# Mutating a minibinder against a bacterial dehydratase

The target is 3-hydroxyacyl-[acyl-carrier-protein] dehydratase from Myroides guanonis: MLKEFYSVEQFEKEGDSYSAVILLNENHSIFEGHFPQNPVMPGVCMMQIVKDIVENTFEKQLFMQQVSNVKFMSLINPFDSNSIRLDFTVNELDSTFKVKSSITHKGVTAFKMNSSYLEK

The starting design is a 67-residue minibinder: NPELTAEELLEAWFSKKAFKKLAKHVDDPDELKAVWKQLRKQFRKEVAKKGGGPAPPFEVSFTLRLN

This is the structural model for those sequences.
């Protein structure tokens, strides 16, 4: 779990669909030198946030088995807005979690991923 | 707001410096490293294939080895 990088402000479940409003810590050391006065959300951070939130939702420890598709569609600058919205659906079968996720920043979809995880 | 070069975009999303800082804060830094390496490898392949650098979206797929 990414300590001190983000907090979950809202979390909703409707059937197999989930949404979260997440506040980023724009002052986190991850953004130092990346880039001065113009911070950019790293791609692996978005992927790790999805995994963290799925792990917390199902109270499981997971291993990322496969990324069947991931799209990086725009840069996220947390100084423009420190708020992102995560939407995901989960299909759980046996010990496998298949997740479709998207991250929206300022109304623009910046990230989409289809991933599968195995319960550790 | 000039367009980023392929190298600038690679560093914007997949810098080694940002990965190293992030790895200090995750439960499984070896998994994160495997993911990061795949993203950089696939991004460079897409740049090479397109002959001048990707505009978004950058789209890839991969499988991680089970541990």
């Amino acid at each position: 779990m990414l300590k001190e990088f983000y907090s979950v402000e809202q979390f909703e479940k409707e059937g197999d669909s989930y949404s979260a409003v997440i506040l980023l810590n724009e002052n986190h050391s991850i953004f130092e030198g990346h880039f001065p006065q113009n911070p950019v959300m790293p791609g692996v951070c978005m992927m790790q946030i999805v995994k963290d939130i799925v792990e917390n939702t199902f109270e499981k420890q997971l291993f990322m088995q496969q990324v069947s598709n991931v799209k990086f569609m725009s840069l996220i600058n947390p100084f423009d807005s420190n708020s992102i919205r995560l939407d995901f659906t989960v299909n759980e079968l046996d010990s496998t979690f298949k997740v479709k996720s998207s991250i929206t920043h300022k109304g623009v979809t910046a990230f989409k991923m289809n991933s599968s995880y195995l319960e550790k | 707001n000039p367009e980023l070069t392929a190298e600038e975009l690679l560093e914007a999303w997949f810098s080694k410096k940002a990965f190293k800082k992030l790895a200090k804060h995750v439960d499984d830094p070896d998994e994160l490293k495997a993911v990061w390496k795949q993203l950089r490898k696939q991004f460079r392949k897409e740049v090479a294939k397109k002959g001048g650098g990707p505009a978004p979206p950058f789209e890839v797929s991969f499988t991680l080895r089970l541990n």

The site has two main parts. The binder's helices cover a largely hydrophobic surface that includes target Ile30, His34, Val44, Met47, Phe72 and Leu75. Alongside it, the binder's strand and tail pair, backbone to backbone, with a target strand running from Gln65 to Phe72.

Nothing here is measured in a lab: the structures are predicted, and each outcome comes from a computed score of the interface. Every variant is built on, and compared with, the best design so far, called the baseline.

## 1. Ser15Thr/Glu59Tyr/Phe62Met

With Ser15Thr/Glu59Tyr/Phe62Met, the modelled interface deteriorates sharply. Binder Thr15 rests against target His34 without serine's hydrogen bond, and Tyr59 keeps glutamate's contact with target Lys71 but loses its bond to Asn69. In the binder's strand, position 62 switches its backbone partner from target Val67 to Asn69. That suggests the strand has slipped out of register, although no single mutation can be blamed. The starting design stays the baseline.

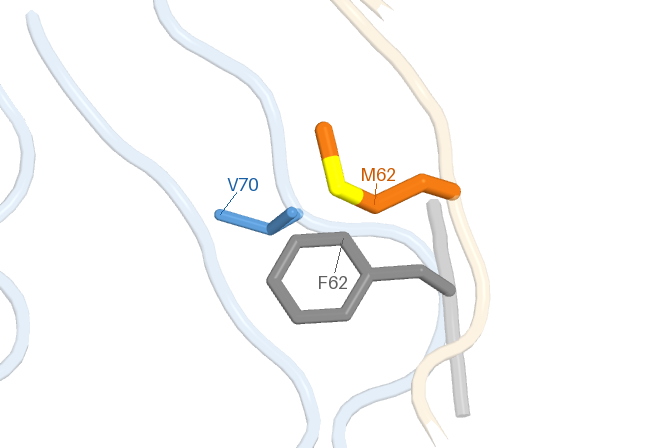
Phe62Met near target Val70, with the old binder laid onto the new pose, the old side chain gray, the new one orange and the target residue blue. These views use one predicted model apiece and draw its polar contacts as dashes; the text follows the consensus of the predictions, so the two can differ.

## 2. Leu9Ala/Phe14Leu/Leu32Lys

Leu9Ala/Phe14Leu/Leu32Lys is far inferior by the score and is dropped. In the baseline's helices, Leu9 touches target Leu75, Phe14 lies against target Gly43 and Phe72, and Leu32 meets target Val44. The variant cannot be placed reliably on the target, so its contacts are unknown. Shrinking two hydrophobic side chains and putting a charge on a third plausibly removes too much nonpolar packing.

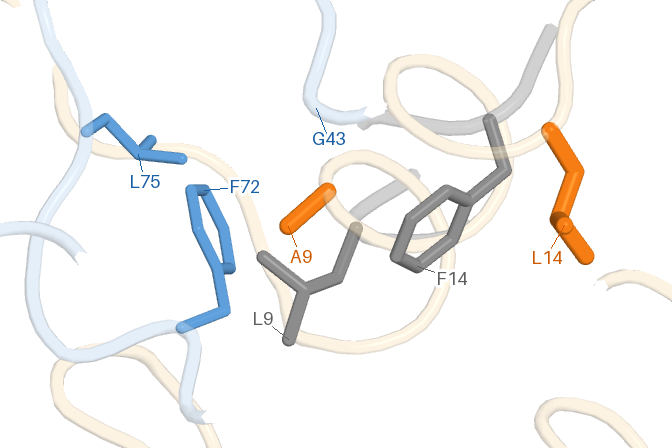
Phe14Leu and Leu9Ala, with target Gly43, Phe72 and Leu75.

## 3. Lys21Arg/Leu39Gln

The modelled interface deteriorates with Lys21Arg/Leu39Gln, so neither is kept. In the binder's second helix, Arg21 still bonds to the backbone of target Ser29, but loses lysine's salt bridge and hydrogen bond to target Glu32. Keeping a charge need not keep its geometry. In the third helix, Gln39 retains leucine's contact with target Met47 but leaves Phe72, and its polar amide probably suits those hydrophobic neighbours less well.

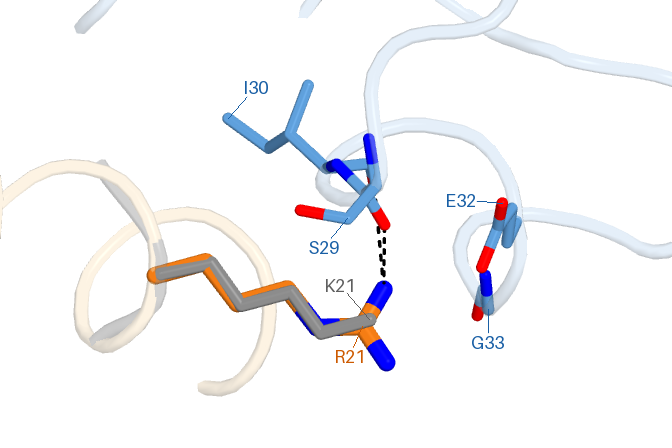
Lys21Arg beside target Ser29, Ile30, Glu32 and Gly33.

## 4. Ala12Trp/Pro57Ile

Ala12Trp/Pro57Ile is inferior by the score. In the binder's first helix, Trp12 keeps alanine's contacts with target His34 and Leu75 and spreads onto Phe35, Asn38 and Val40. In the loop before the strand, Ile57 only grazes target Met73, where proline sits closely, and binder Leu32 leaves target Val44. Losing proline's rigidity may outweigh the added packing, or the bulky indole may displace the helices. The baseline stands.

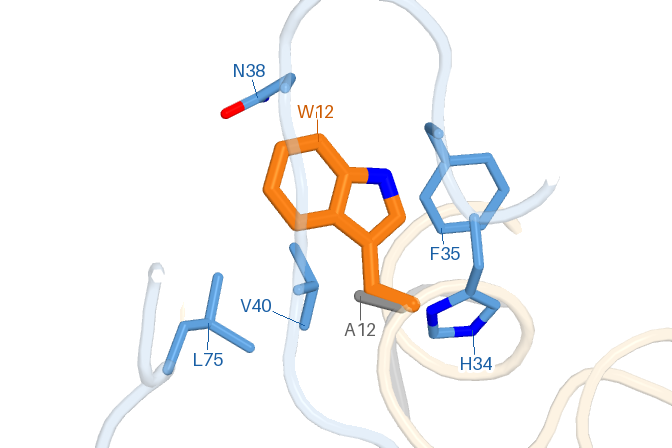
Ala12Trp among target His34, Phe35, Asn38, Val40 and Leu75.

## 5. Glu59Ser/Val60Ile/Leu66Pro

With Glu59Ser/Val60Ile/Leu66Pro, the modelled interface improves, and all three mutations enter the baseline. Binder Ile60 keeps its backbone bond to target Val70 and, being a carbon larger than valine, also reaches target Phe72. Binder Ser59 gives up glutamate's close contacts with target Asn69 and Lys71.

In the tail, Pro66 loses leucine's packing against target Phe63 and Leu118, but its neighbours engage. Binder Thr63 bonds to target Gln66, while binder Arg65 meets target Phe63 and pairs with the Gln65 backbone. Longer strand pairing and fuller packing could each explain the gain.

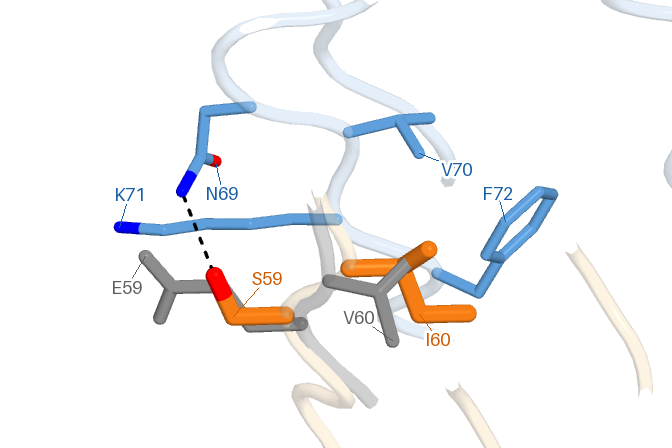
Val60Ile and Glu59Ser along target Asn69, Val70, Lys71 and Phe72.

## 6. Asn1Met/Leu32Asn/Leu64Arg

Asn1Met/Leu32Asn/Leu64Arg proves far inferior by the score and is discarded. The binder's first residue stays peripheral. Its Asn32 hydrogen-bonds to target Gln48, where leucine lightly touches Val44 and Gln48. Binder Arg64 keeps its backbone pairing but moves from target Met64 to Phe63, and binder Leu39 loses target Phe72. Replacing two leucines with polar residues may cost more than the new hydrogen bond returns.

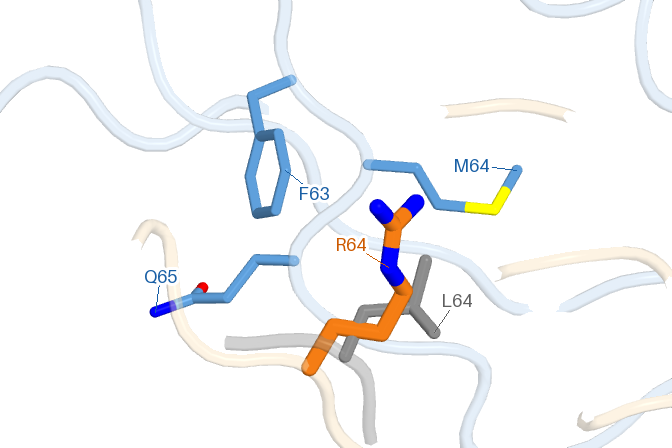
Leu64Arg with target Phe63, Met64 and Gln65.

## 7. Leu4Trp/Glu31Gln/Leu64Ala

Under Leu4Trp/Glu31Gln/Leu64Ala, the modelled interface deteriorates. Near the binder's N-terminus, Trp4 turns a glancing contact with target Leu75 into packing across Phe35, Val40 and Leu75. However, neutral Gln31 in the third helix cannot make glutamate's salt bridge to target Lys51. Binder Ala64 also loses both target Met64 and the backbone bond to Gln65. Those losses probably outweigh the tryptophan's contribution, and the baseline holds.

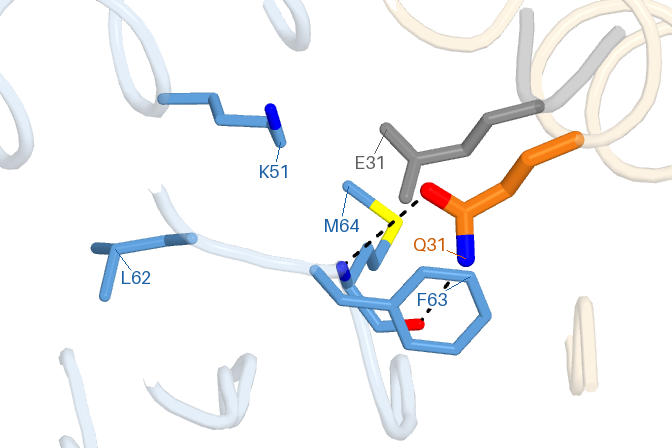
Glu31Gln near target Lys51, Leu62, Phe63 and Met64.

## 8. His25Asp/Glu31Asp/Phe62Ile

His25Asp/Glu31Asp/Phe62Ile is inferior by the score and is not kept. In the binder's second helix, Asp25 trades target His28 for Leu2. Binder Asp31 preserves the salt bridge to target Lys51, while Ile62 keeps the backbone bond to target Val67 but lacks phenylalanine's packing there. Binder Ser15 and Ala18 also lose their contacts with target His34. With the charge pair intact, these other losses seem the likelier cause.

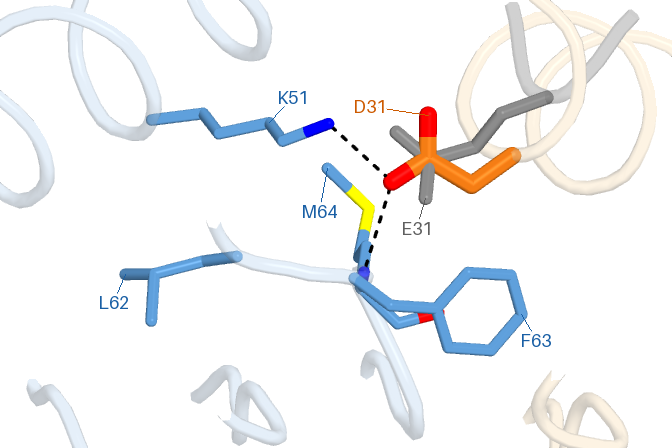
Glu31Asp near target Lys51, Leu62, Phe63 and Met64.

## 9. Ser15Leu/Ser59Thr/Asn67Leu

Ser15Leu/Ser59Thr/Asn67Leu makes the modelled interface deteriorate, leaving the baseline as it is. Binder Thr59 gains packing against target Lys71, and the terminal residue 67 still only brushes target Gln65. Between the first two helices, Leu15 touches target His34 but has no hydroxyl to bond with it. Nearby, binder Ala18 loses that histidine and Lys21 loses its bond to the target Glu32 backbone, so the larger side chain may unsettle this corner.

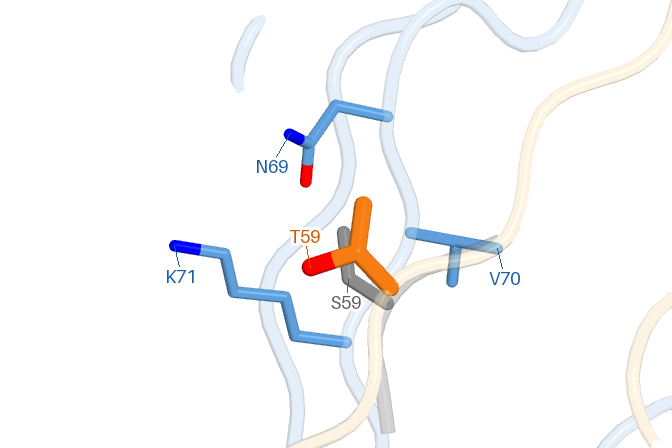
Ser59Thr opposite target Asn69, Val70 and Lys71.

## 10. Leu22Ala/Trp36Asn

Leu22Ala/Trp36Asn is superior by the score and becomes the baseline. In the binder's second helix, Leu22 touches target Leu2, Ile30, Val44 and Cys45, whereas alanine reaches only Ile30. In the third, Asn36 meets target Val44, as tryptophan does.

Elsewhere, binder His25 gains a backbone bond with target Lys3, and Leu32 settles against target Val44, although binder Glu11 and Ser15 lose their bonds to target His34. Smaller side chains may let the helices seat differently, but the two mutations' contributions cannot be separated.

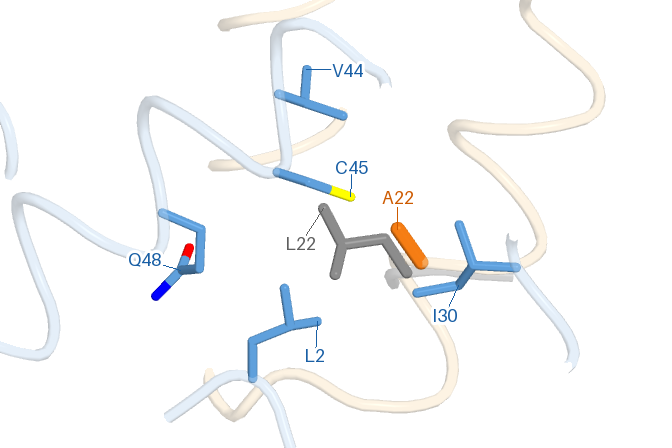
Leu22Ala with target Leu2, Ile30, Val44, Cys45 and Gln48.

## 11. Phe43Val/Pro56Leu

With Phe43Val/Pro56Leu, the modelled interface deteriorates, and both are dropped. Position 43, in the binder's third helix, has no consistent contact with the target as either residue. In the following loop, Pro56 rests on target Met73, while leucine only skims Phe72 and Met73. Other contacts are gained, including binder Ile60 with target Phe72, so the contacts do not readily explain the decline.

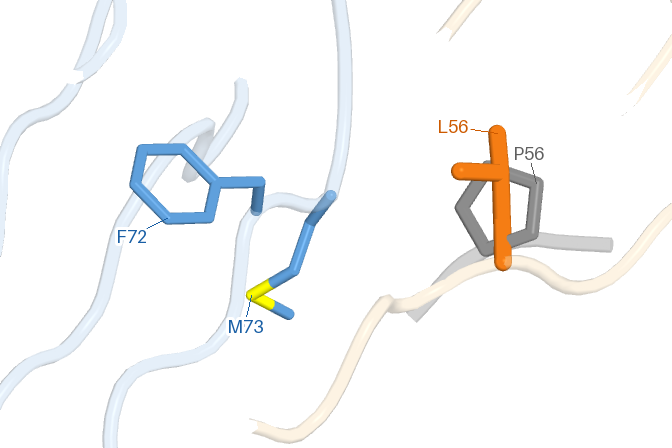
Pro56Leu beside target Phe72 and Met73.

## 12. Phe14Asp/Glu31Lys/Phe62Trp

Phe14Asp/Glu31Lys/Phe62Trp comes out far inferior by the score, and the binder shifts on the target. Binder Asp14 loses phenylalanine's packing against target Phe72. Binder Lys31 loses the bond to the target Met64 backbone and the salt bridge to Lys51, whose charge it now shares. Binder Trp62 pairs with target Asn69 instead of Val67, echoing the slip in variant 1. Any of these disruptions could matter, and none of the mutations is kept.

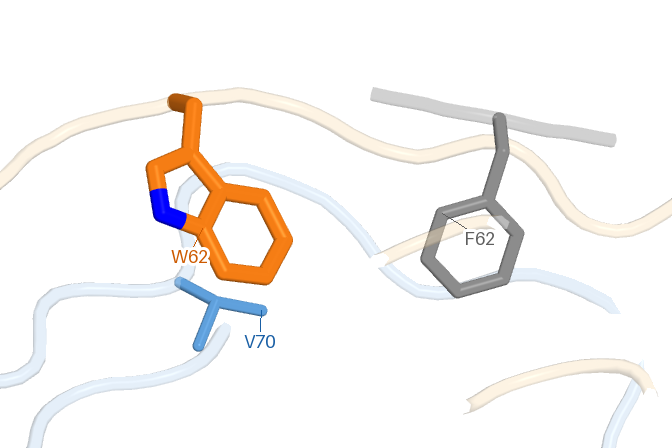
Phe62Trp near target Val70, with the old binder laid onto the new pose.

## 13. Lys41Arg/Asn67Gln

Lys41Arg/Asn67Gln leaves the modelled interface essentially unchanged, and the baseline stays. Position 41 in the binder's third helix makes no lasting target contact before or after, and the longer Gln67 merely brushes target Gln65. This fits two conservative swaps outside the main interface.

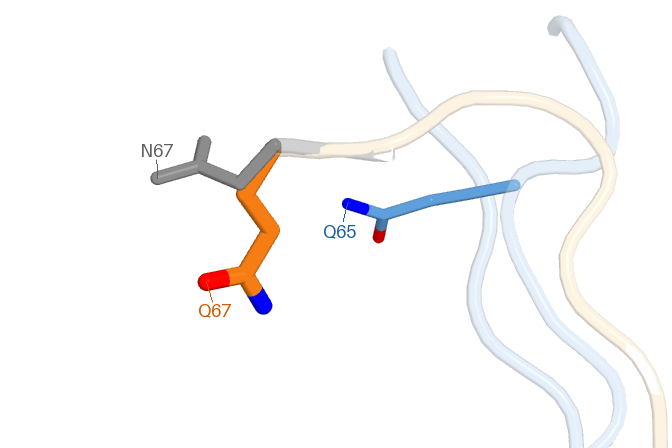
Asn67Gln beside target Gln65.

## 14. Trp13Leu/Phe43Val

Trp13Leu/Phe43Val is inferior by the score and is set aside. In the binder's first helix, Leu13 keeps tryptophan's backbone bond to target Gly43 and its packing against Phe72 and Leu75, but loses Ser74. Binder Val43 again stays clear of the target. The smaller residue at 13 could be responsible, though Phe43Val now appears in two inferior variants.

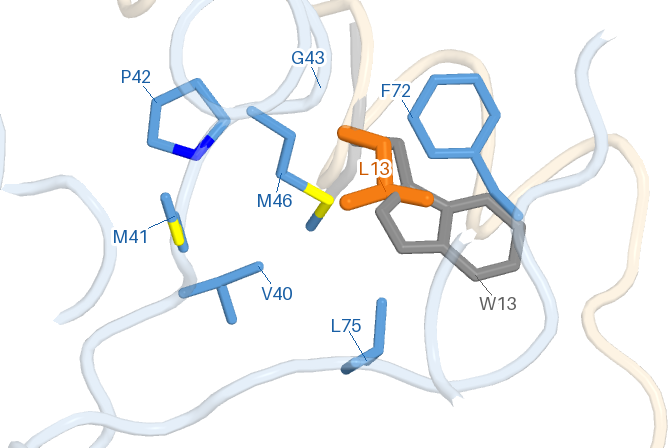
Trp13Leu among target residues including Gly43, Met46, Phe72 and Leu75.

## 15. Trp13Leu/Pro56Leu

Trp13Leu/Pro56Leu is about level with the baseline by the score and is not adopted. Binder Leu13 again loses target Ser74, but Leu56 now extends beyond proline's Met73 contact to target Phe72, Ser74 and Leu75. Binder Phe58 also pairs with target Phe72.

Each mutation fares worse alongside Phe43Val, which hints that binder Phe43 matters, perhaps by supporting the binder's own fold. Alternatively, the two leucines may compensate for each other.

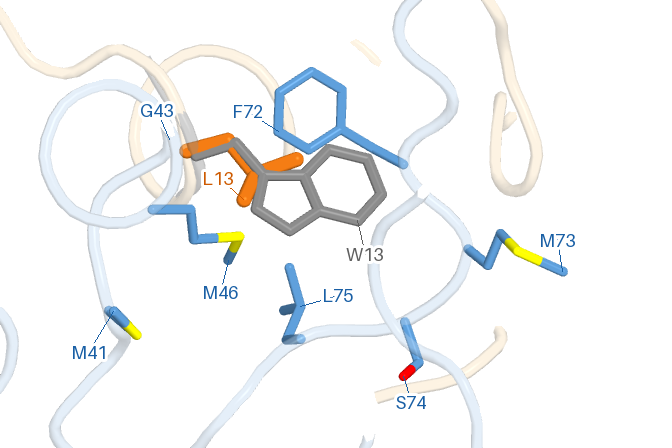
Trp13Leu with target residues including Gly43, Phe72, Met73, Ser74 and Leu75.

## 16. His25Tyr/Ser59Glu

With His25Tyr/Ser59Glu, the modelled interface holds about steady, so the baseline remains. Binder Tyr25 keeps histidine's contacts with target Lys3 and His28, adding packing against Lys3 and Glu4 and a hydrogen bond to Ser29. Binder Glu59 bonds to target Asn69, as serine does in this baseline, and adds a salt bridge to target Lys71. These polar additions may bring little because water competes for the same groups.

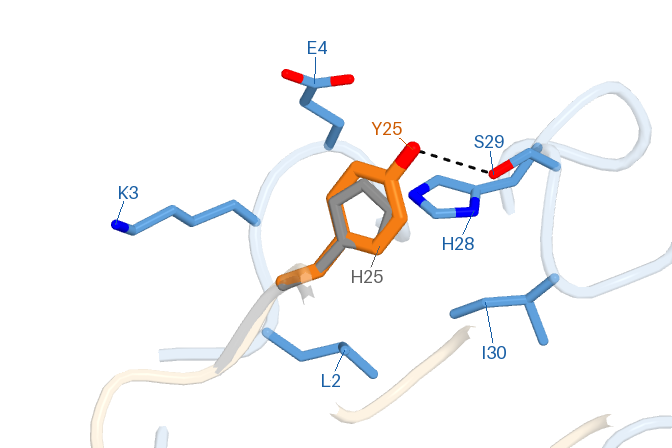
His25Tyr near target Leu2, Lys3, Glu4, His28, Ser29 and Ile30.

## The best design

Variant 10 is the best overall, with this sequence: NPELTAEELLEAWFSKKAFKKAAKHVDDPDELKAVNKQLRKQFRKEVAKKGGGPAPPFSISFTLRPN

It carries Leu22Ala/Trp36Asn/Glu59Ser/Val60Ile/Leu66Pro and is superior to the starting design by the score. Its interface is predicted with confidence, though whether it really binds is unknown.

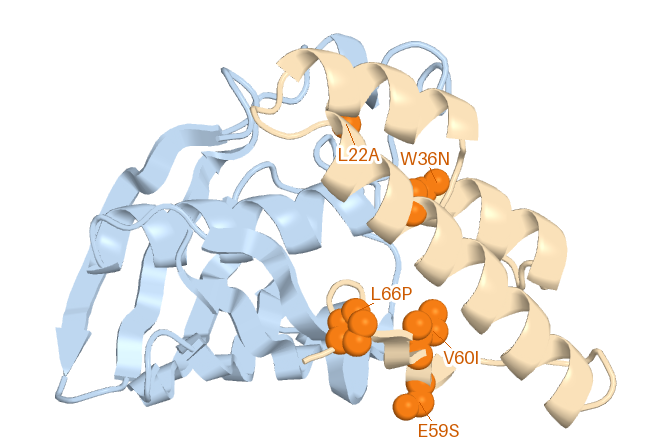
The final complex, with the target pale blue, the binder pale orange and the side chains that differ from the start as orange spheres.

## What this target wants from a binder

The predictions favor a strand held in register, with binder Ile60 paired to target Val70, Phe62 to target Val67, and Leu64 and Arg65 to target Gln65. Hydrophobic side chains suit binder positions 60, 62 and 64. Every variant replacing Phe62 or Leu64 is inferior, although each carries other mutations too.

On the helices, the predictions favor hydrophobic residues at binder positions 13, 14 and 39 around target Phe72, and leucine at 32 against target Val44. They also favor binder Glu31 opposite target Lys51, and Lys21 beside target Glu32. Binder positions 22 and 36 do better as the smaller alanine and asparagine, at least together, while 59 accepts serine or glutamate.

The changes to avoid, judging from these combined mutations, are polar residues at binder positions 14, 32 and 39, a neutral or positive residue at 31, larger residues at 15, and possibly a smaller one at 43. Extra bulk is no reliable route to stronger predicted binding: tryptophans at 4 and 12 add contacts, yet both belong to inferior variants.